# Side-chain replacements in a nanobody against a chemoreceptor zinc-binding domain

The target is a chemoreceptor zinc-binding domain-containing protein from *Marinibacterium profundimaris*.

Target sequence: MNDAAPADLPPDTSILRAGIEDALADHNAMKQRLRNATRGGLLPGPALAISSEDTCRFGRWLQRLKQLPAIARSPHFRAVVTAHGALHRAAGHVARLIEDGQRDRATEELDGEAYRGAAGVLIAELEAWQRSL

Starting nanobody, numbered sequentially: QVQLVESGGGLVQPGGSLRLSCAASGFTISSALMGWYRQAPGKQRELVARFWGSSPIEYADSVKGRFTISGDNAKNTVYLQMNSLKPEDTAVYYCNAIDLSPRVDPDNYDYWGQGTQVTVSS

Modelled complex:
Amino acid sequence: MNDAAPADLPPDTSILRAGIEDALADHNAMKQRLRNATRGGLLPGPALAISSEDTCRFGRWLQRLKQLPAIARSPHFRAVVTAHGALHRAAGHVARLIEDGQRDRATEELDGEAYRGAAGVLIAELEAWQRSL
Amino acid sequence: QVQLVESGGGLVQPGGSLRLSCAASGFTISSALMGWYRQAPGKQRELVARFWGSSPIEYADSVKGRFTISGDNAKNTVYLQMNSLKPEDTAVYYCNAIDLSPRVDPDNYDYWGQGTQVTVSS
């Protein structure tokens, strides 16, 4: 509620803000782990797991929030769910290339518009959701 | 260890009032979707009321205007004030919590109490 009348305060949303902050940190950390893997480090898990948005901490939290109909119907929530899935699919593609021994191509993909675009959309949607709280 | 303990049930005449309490431990009610459910003999458990953040968010149609859910964060307790009770309200009343904390155990976040009996009878 960023421009509402002073008497209209939103409900307490502190746990939603905390989850958004965790998501920003988690997915920055995921990018760093993928970067290390392109340079000879270990993947944080199988590519199939990395591509699944339902296995990460944030993804499982989003599934719990869907039990609140008002949140599930929120355009901000829906946009975040979509953007999160897209980022995980881009991350999984990078991880698959690494598993296949194609680290130079994985580096190109991690630096490429598909990955950076998906990450940028997720960041923007998380920040927009945070501002709407 | 998470625990939900209901209290306040009992025998009351039609038109009477009761106040149920659900004392929570092992998590903070402000981080959870709190609810009251009831189950009459031979029937499925049904939602009575839900509470999220600092406000009620849902009531069953059969209890609107008669029941009020509320919370006291300092006592980590949720209440159900039941007025104008009817024989149809006779049931075991259960407290439920869905912990919405982003860091909660993803395999253990849906908690139930053991229930408190409410009997509305002449």

All structures and outcomes here are computed predictions, not experimental measurements.

## W52L

W52L ranks far worse than the starting design. The CDR2 tryptophan packs against target I15 and L68, whereas leucine only grazes P10, P11 and L68. Binder L100 also loses packing. The broad indole ring probably fills a space that leucine cannot.

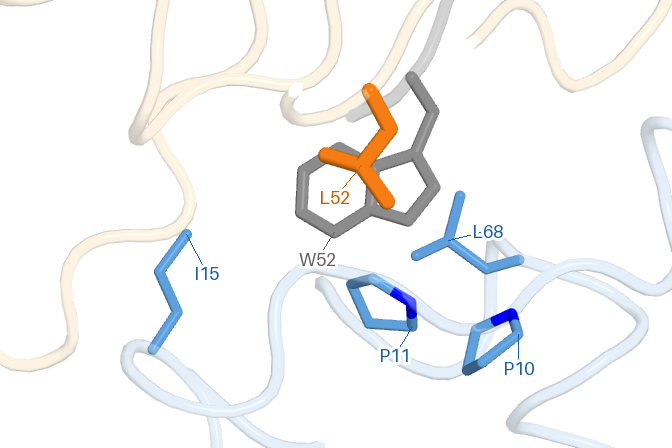
W52L near target P10, P11, I15 and L68, with the old side chain gray, the new one orange and target residues blue. The close-ups each come from a single predicted structure, whose polar contacts are dashed; only those that persist from model to model count as bonds in the text.

## S101E + Y109Q

In CDR3, S101E + Y109Q is predicted to impair binding. E101 keeps the backbone hydrogen bond to target R64, and Q109 adds a hydrogen bond while still packing against that arginine. However, binder L100 loses its packing against target L68. Neither replacement can be blamed individually.

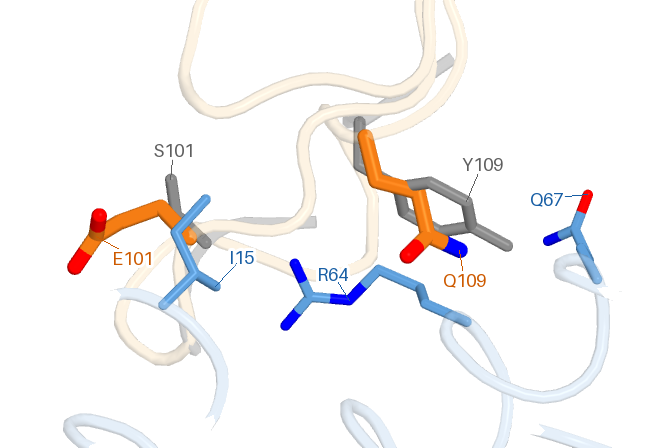
S101E + Y109Q with target I15, R64 and Q67.

## R103Y

Predicted affinity is lower with R103Y. The CDR3 arginine forms a salt bridge with target D22, while neutral tyrosine only brushes A18 and D22. That charge pair apparently outweighs any repulsion from nearby target R57.

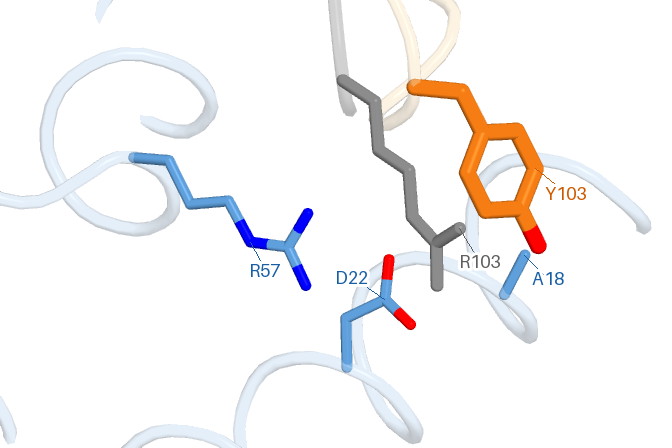
R103Y with target A18, D22 and R57.

## P106L

P106L scores below the incumbent, still the starting design. The CDR3 proline rests against target R60, but leucine finds no steady partner, and contacts gained elsewhere do not compensate. Proline's rigidity may also help shape the loop.

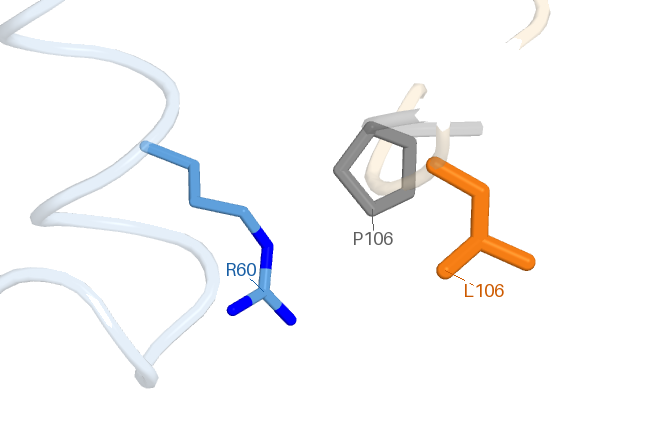
P106L beside target R60.

## P56E

P56E ranks better and becomes the incumbent. The CDR2 proline has no lasting target contact. In a shifted pose, glutamate packs against target L68, P69 and A70 and hydrogen-bonds to the backbone of A70 and I71. A carboxylate plausibly suits this helix start, where backbone NH groups are exposed.

The target's N-terminal loop also gains partners: binder R19 forms a salt bridge with D3, binder S31 hydrogen-bonds to D12, and binder F51 packs against P6.

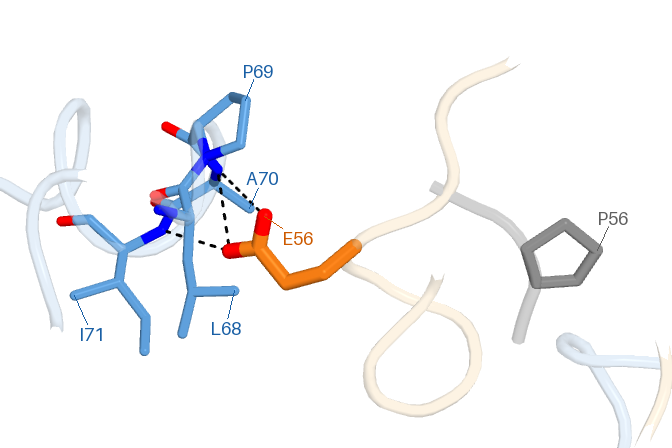
P56E with target L68, P69, A70 and I71, the old binder superimposed on the new pose.

## R103Y with E56 present

On the new incumbent, R103Y is a poorer predicted binder. Tyrosine again gives up the salt bridge to target D22 for glancing contact, suggesting that the charge matters in both poses.

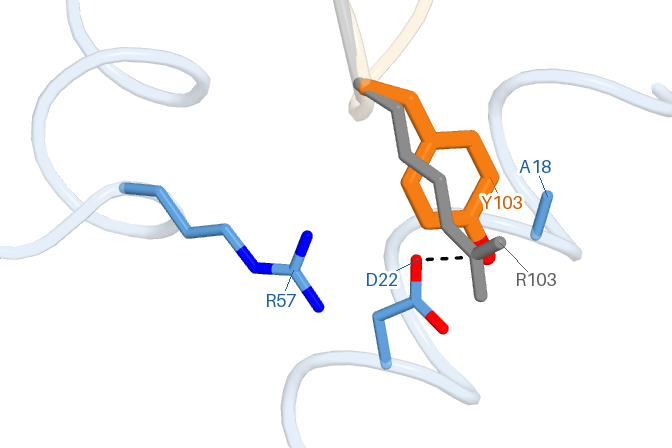
R103Y in the E56 background, with target A18, D22 and R57.

## G53P + E56D

G53P + E56D scores far below the incumbent. In CDR2, P53 packs against target P11, which glycine only skims. D56 loses the hydrogen bonds to target A70 and I71, and the N-terminal contacts gained with E56 disappear. Aspartate may be too short, or proline may distort the loop; the variant cannot separate these explanations.

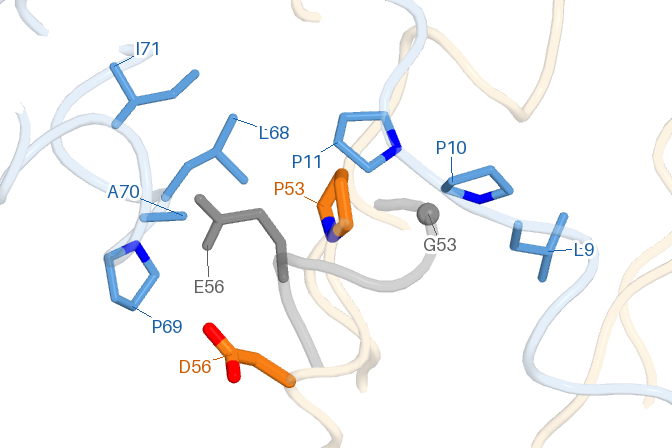
G53P + E56D with target L9 to P11 and L68 to I71.

## P102L

P102L is predicted to impair binding. The CDR3 proline nestles among target I15, A18, G19 and W61. Leucine keeps the latter two but reaches toward D22, R57 and F58, while binder W52 loses its packing against target I15. The larger side chain seems to disturb the fit nearby.

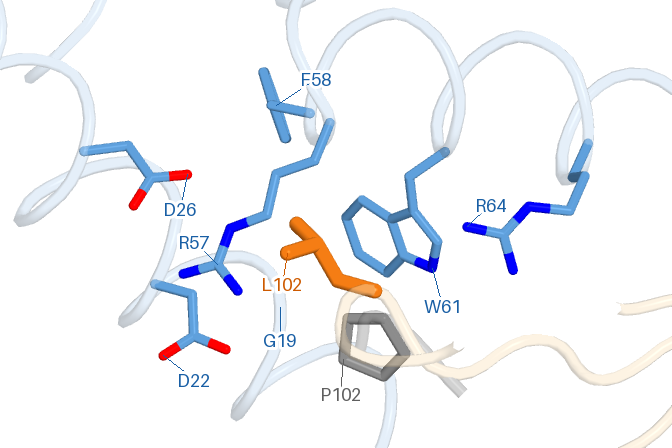
P102L with target G19, D22, R57, F58 and W61.

## S101W

S101W ranks worse. Tryptophan retains the backbone bond to target R64 and adds packing against I15 and A18, but the binder loses polar contacts with target D3, P6 and D12. Bulk here may cost more at the N-terminal loop than it gains locally.

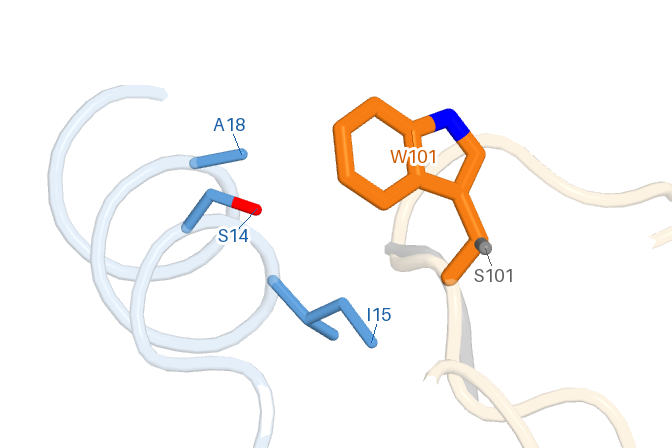
S101W with target S14, I15 and A18.

## V104W

With V104W, predicted affinity is lower. The CDR3 valine scarcely reaches target R64, whereas tryptophan packs against R60, W61 and R64. Binder P106 loses its contact with target R60, and binder S31 loses D12 and I15, so the ring appears to displace existing interactions.

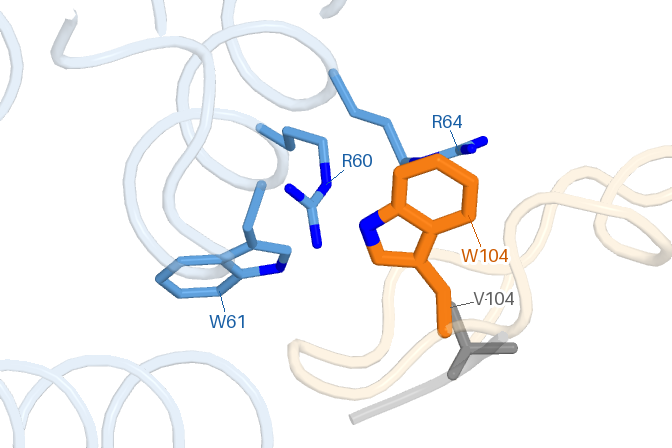
V104W with target R60, W61 and R64.

## D99E

D99E ranks about level with the incumbent and is not retained. Either CDR3 residue makes the backbone bond to target R64. Binder S30 takes over from S31 in bonding to target D12, and binder D107 gains a salt bridge with target R60, without net benefit.

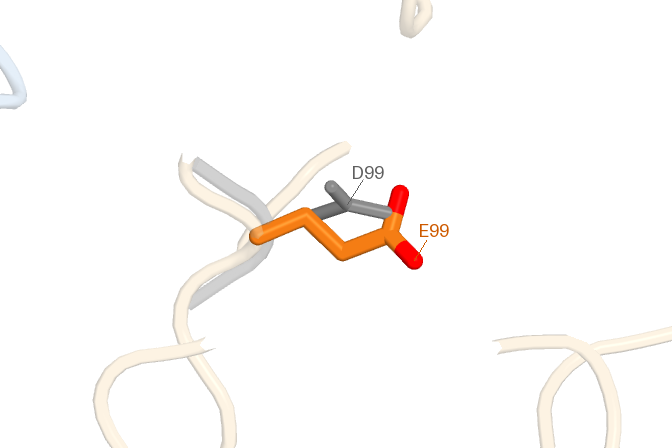
D99E, with no target residue close enough to draw.

## W52I

W52I is a far poorer predicted binder. In the incumbent, tryptophan touches target P11, I15, L16, L68 and I71, spanning separate segments of the chain. Isoleucine packs only against P69, and the pose shifts. As with leucine, hydrophobicity alone seems insufficient.

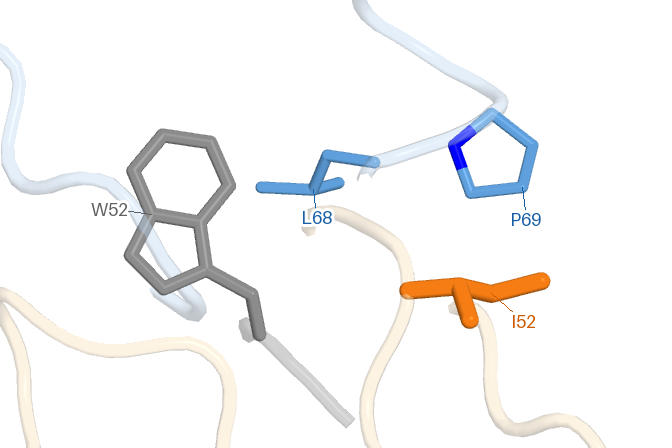
W52I with target L68 and P69, the old binder superimposed on the new pose.

## L100T

Predicted affinity is much lower for L100T in CDR3. Threonine preserves the backbone bond to target W61 and packing against L65, but loses L68. Contacts with the target's N-terminal loop also lapse. This nonpolar patch probably needs leucine's longer hydrocarbon side chain.

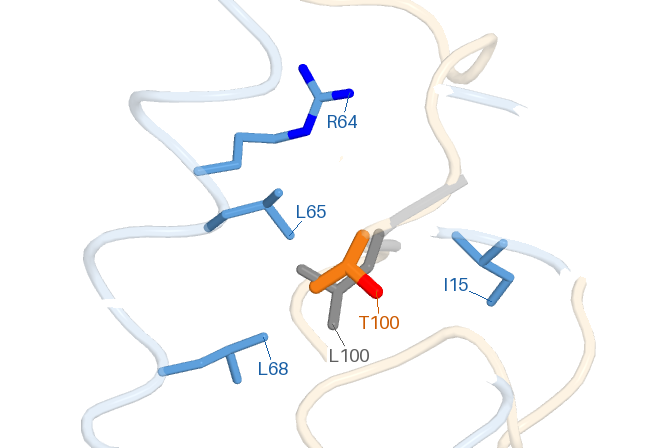
L100T with target I15, R64, L65 and L68.

## S54T

S54T leaves predicted binding essentially unchanged, and the incumbent stays. The CDR2 serine makes backbone hydrogen bonds with target P6 and L9 and packs against A7, while threonine only skims this loop. The contacts do not explain why that loss costs so little.

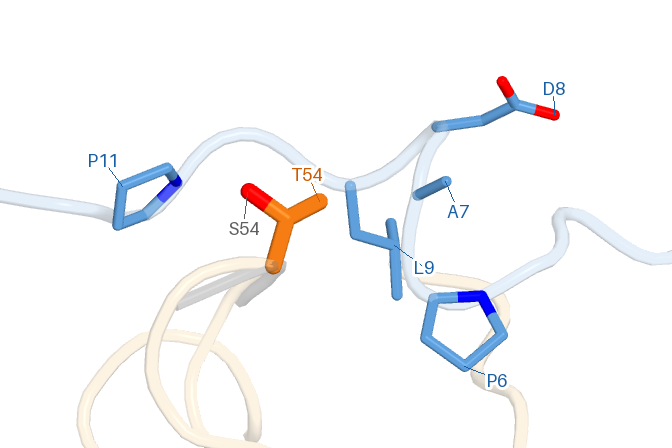
S54T with target P6 to L9 and P11.

## S101N

S101N is predicted to improve binding and is carried forward. Asparagine keeps serine's backbone bond to target R64. Elsewhere, binder S30 gains a backbone bond with target D12, binder D107 pairs with target R60, and binder R103 no longer sits close to the like charge of target R57.

D99E produces similar changes without benefit, so they are at best a partial explanation. One difference is that the bond from binder S31 to target D12 survives here.

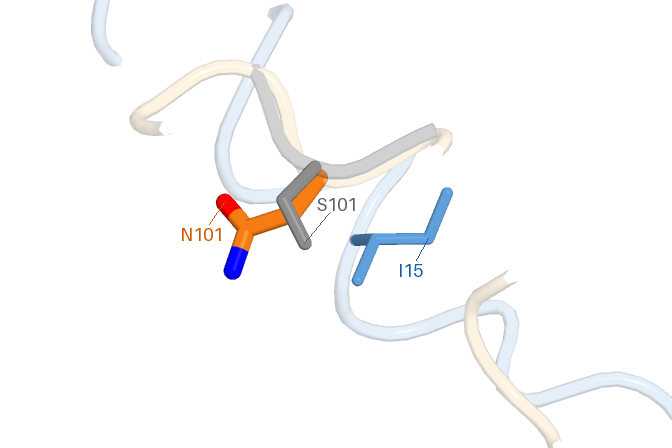
S101N beside target I15.

## W52N + I98V

W52N + I98V ranks far worse. Small, polar asparagine trades tryptophan's hydrophobic cluster for target P69 alone. The pose shifts, and binder E56 loses packing against target L68 and P69. In CDR3, V98 only brushes target Q67, as isoleucine does. The other replacements at 52 make W52N the likelier cause, although it is not isolated.

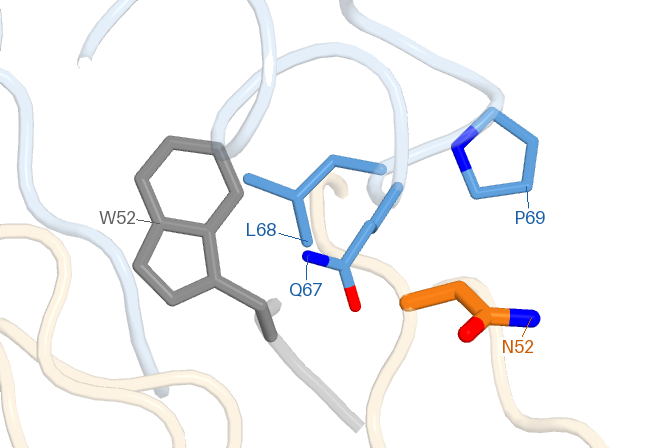
W52N with target Q67, L68 and P69, the old binder superimposed on the new pose.

## R50F + G53R

R50F + G53R, both in CDR2, scores far below the incumbent. F50 loses arginine's slight contact with target Q67. R53 forms a salt bridge with target D12, but the pose shifts, binder S30 and S31 lose their bonds to that aspartate, and binder W52 leaves target P11. Arginine may crowd a space suited to glycine, though R50F could contribute.

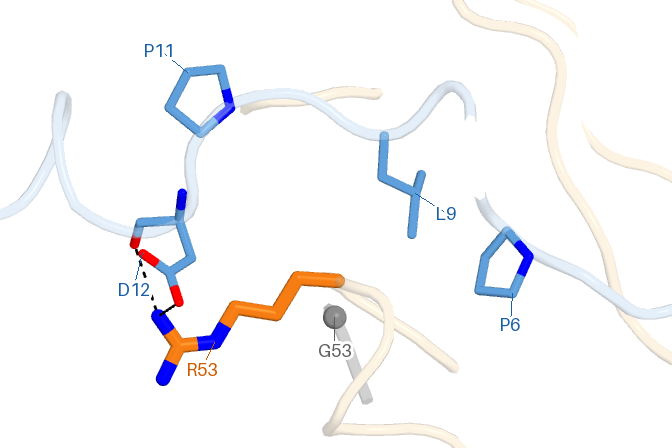
G53R with target P6, L9, P11 and D12.

## I57T + I98M

I57T + I98M ranks better and becomes the incumbent. In CDR2, T57 gives up isoleucine's packing against target P6. M98 packs against target R64 and Q67, where isoleucine only grazes Q67. Methionine's flexible reach plausibly suits their long side chains, but the gain belongs to the pair of replacements.

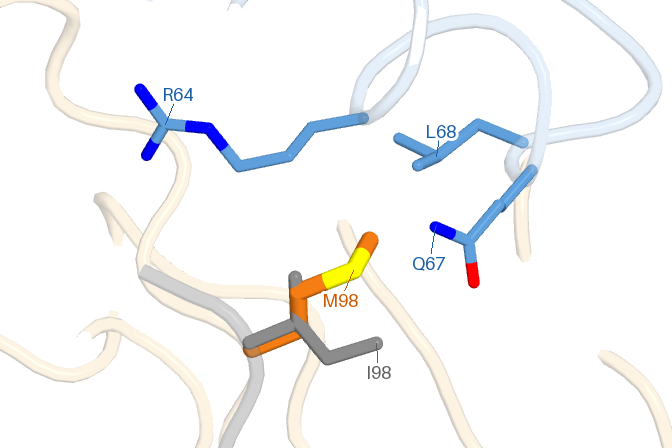
I98M with target R64, Q67 and L68.

## What the target wants from a binder

The best design carries P56E + I57T + I98M + S101N. It ranks far better than the start, and its interface is predicted with confidence.

Final sequence: QVQLVESGGGLVQPGGSLRLSCAASGFTISSALMGWYRQAPGKQRELVARFWGSSETEYADSVKGRFTISGDNAKNTVYLQMNSLKPEDTAVYYCNAMDLNPRVDPDNYDYWGQGTQVTVSS

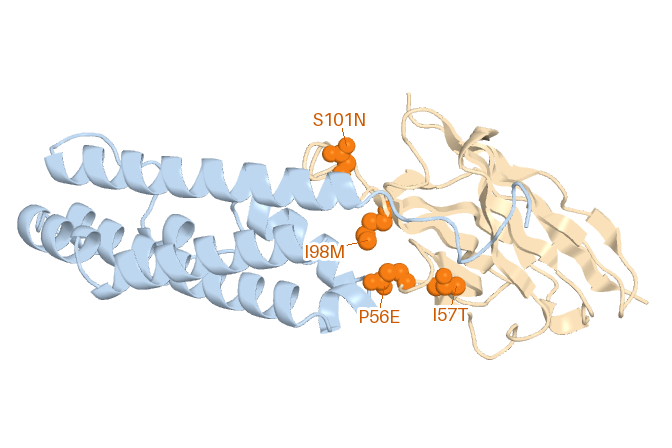
The final complex, with the target pale blue, the binder pale orange and side chains differing from the start as orange spheres.

The predictions favor a hydrophobic center: a large aromatic at binder position 52, spanning target I15, L68 and their neighbors, and leucine at binder 100, also against L68. Shrinking either carries a large penalty.

Around this center, they favor glutamate at binder 56 for the backbone of target A70 and I71, arginine at binder 103 for target D22, and compact prolines at binder 102 and 106. Target R64 is held by backbone bonds from binder 99 and 101, with asparagine preferred at 101, and by packing from binder Y109 and M98. Methionine is supported only alongside binder T57.

Conservative replacements at binder 54 and 99 are tolerated. The predictions discourage extra bulk at 101, 102 and 104, where new contacts come at the expense of existing ones. Glycine remains the cautious choice at 53, although its replacements appear only in pairs.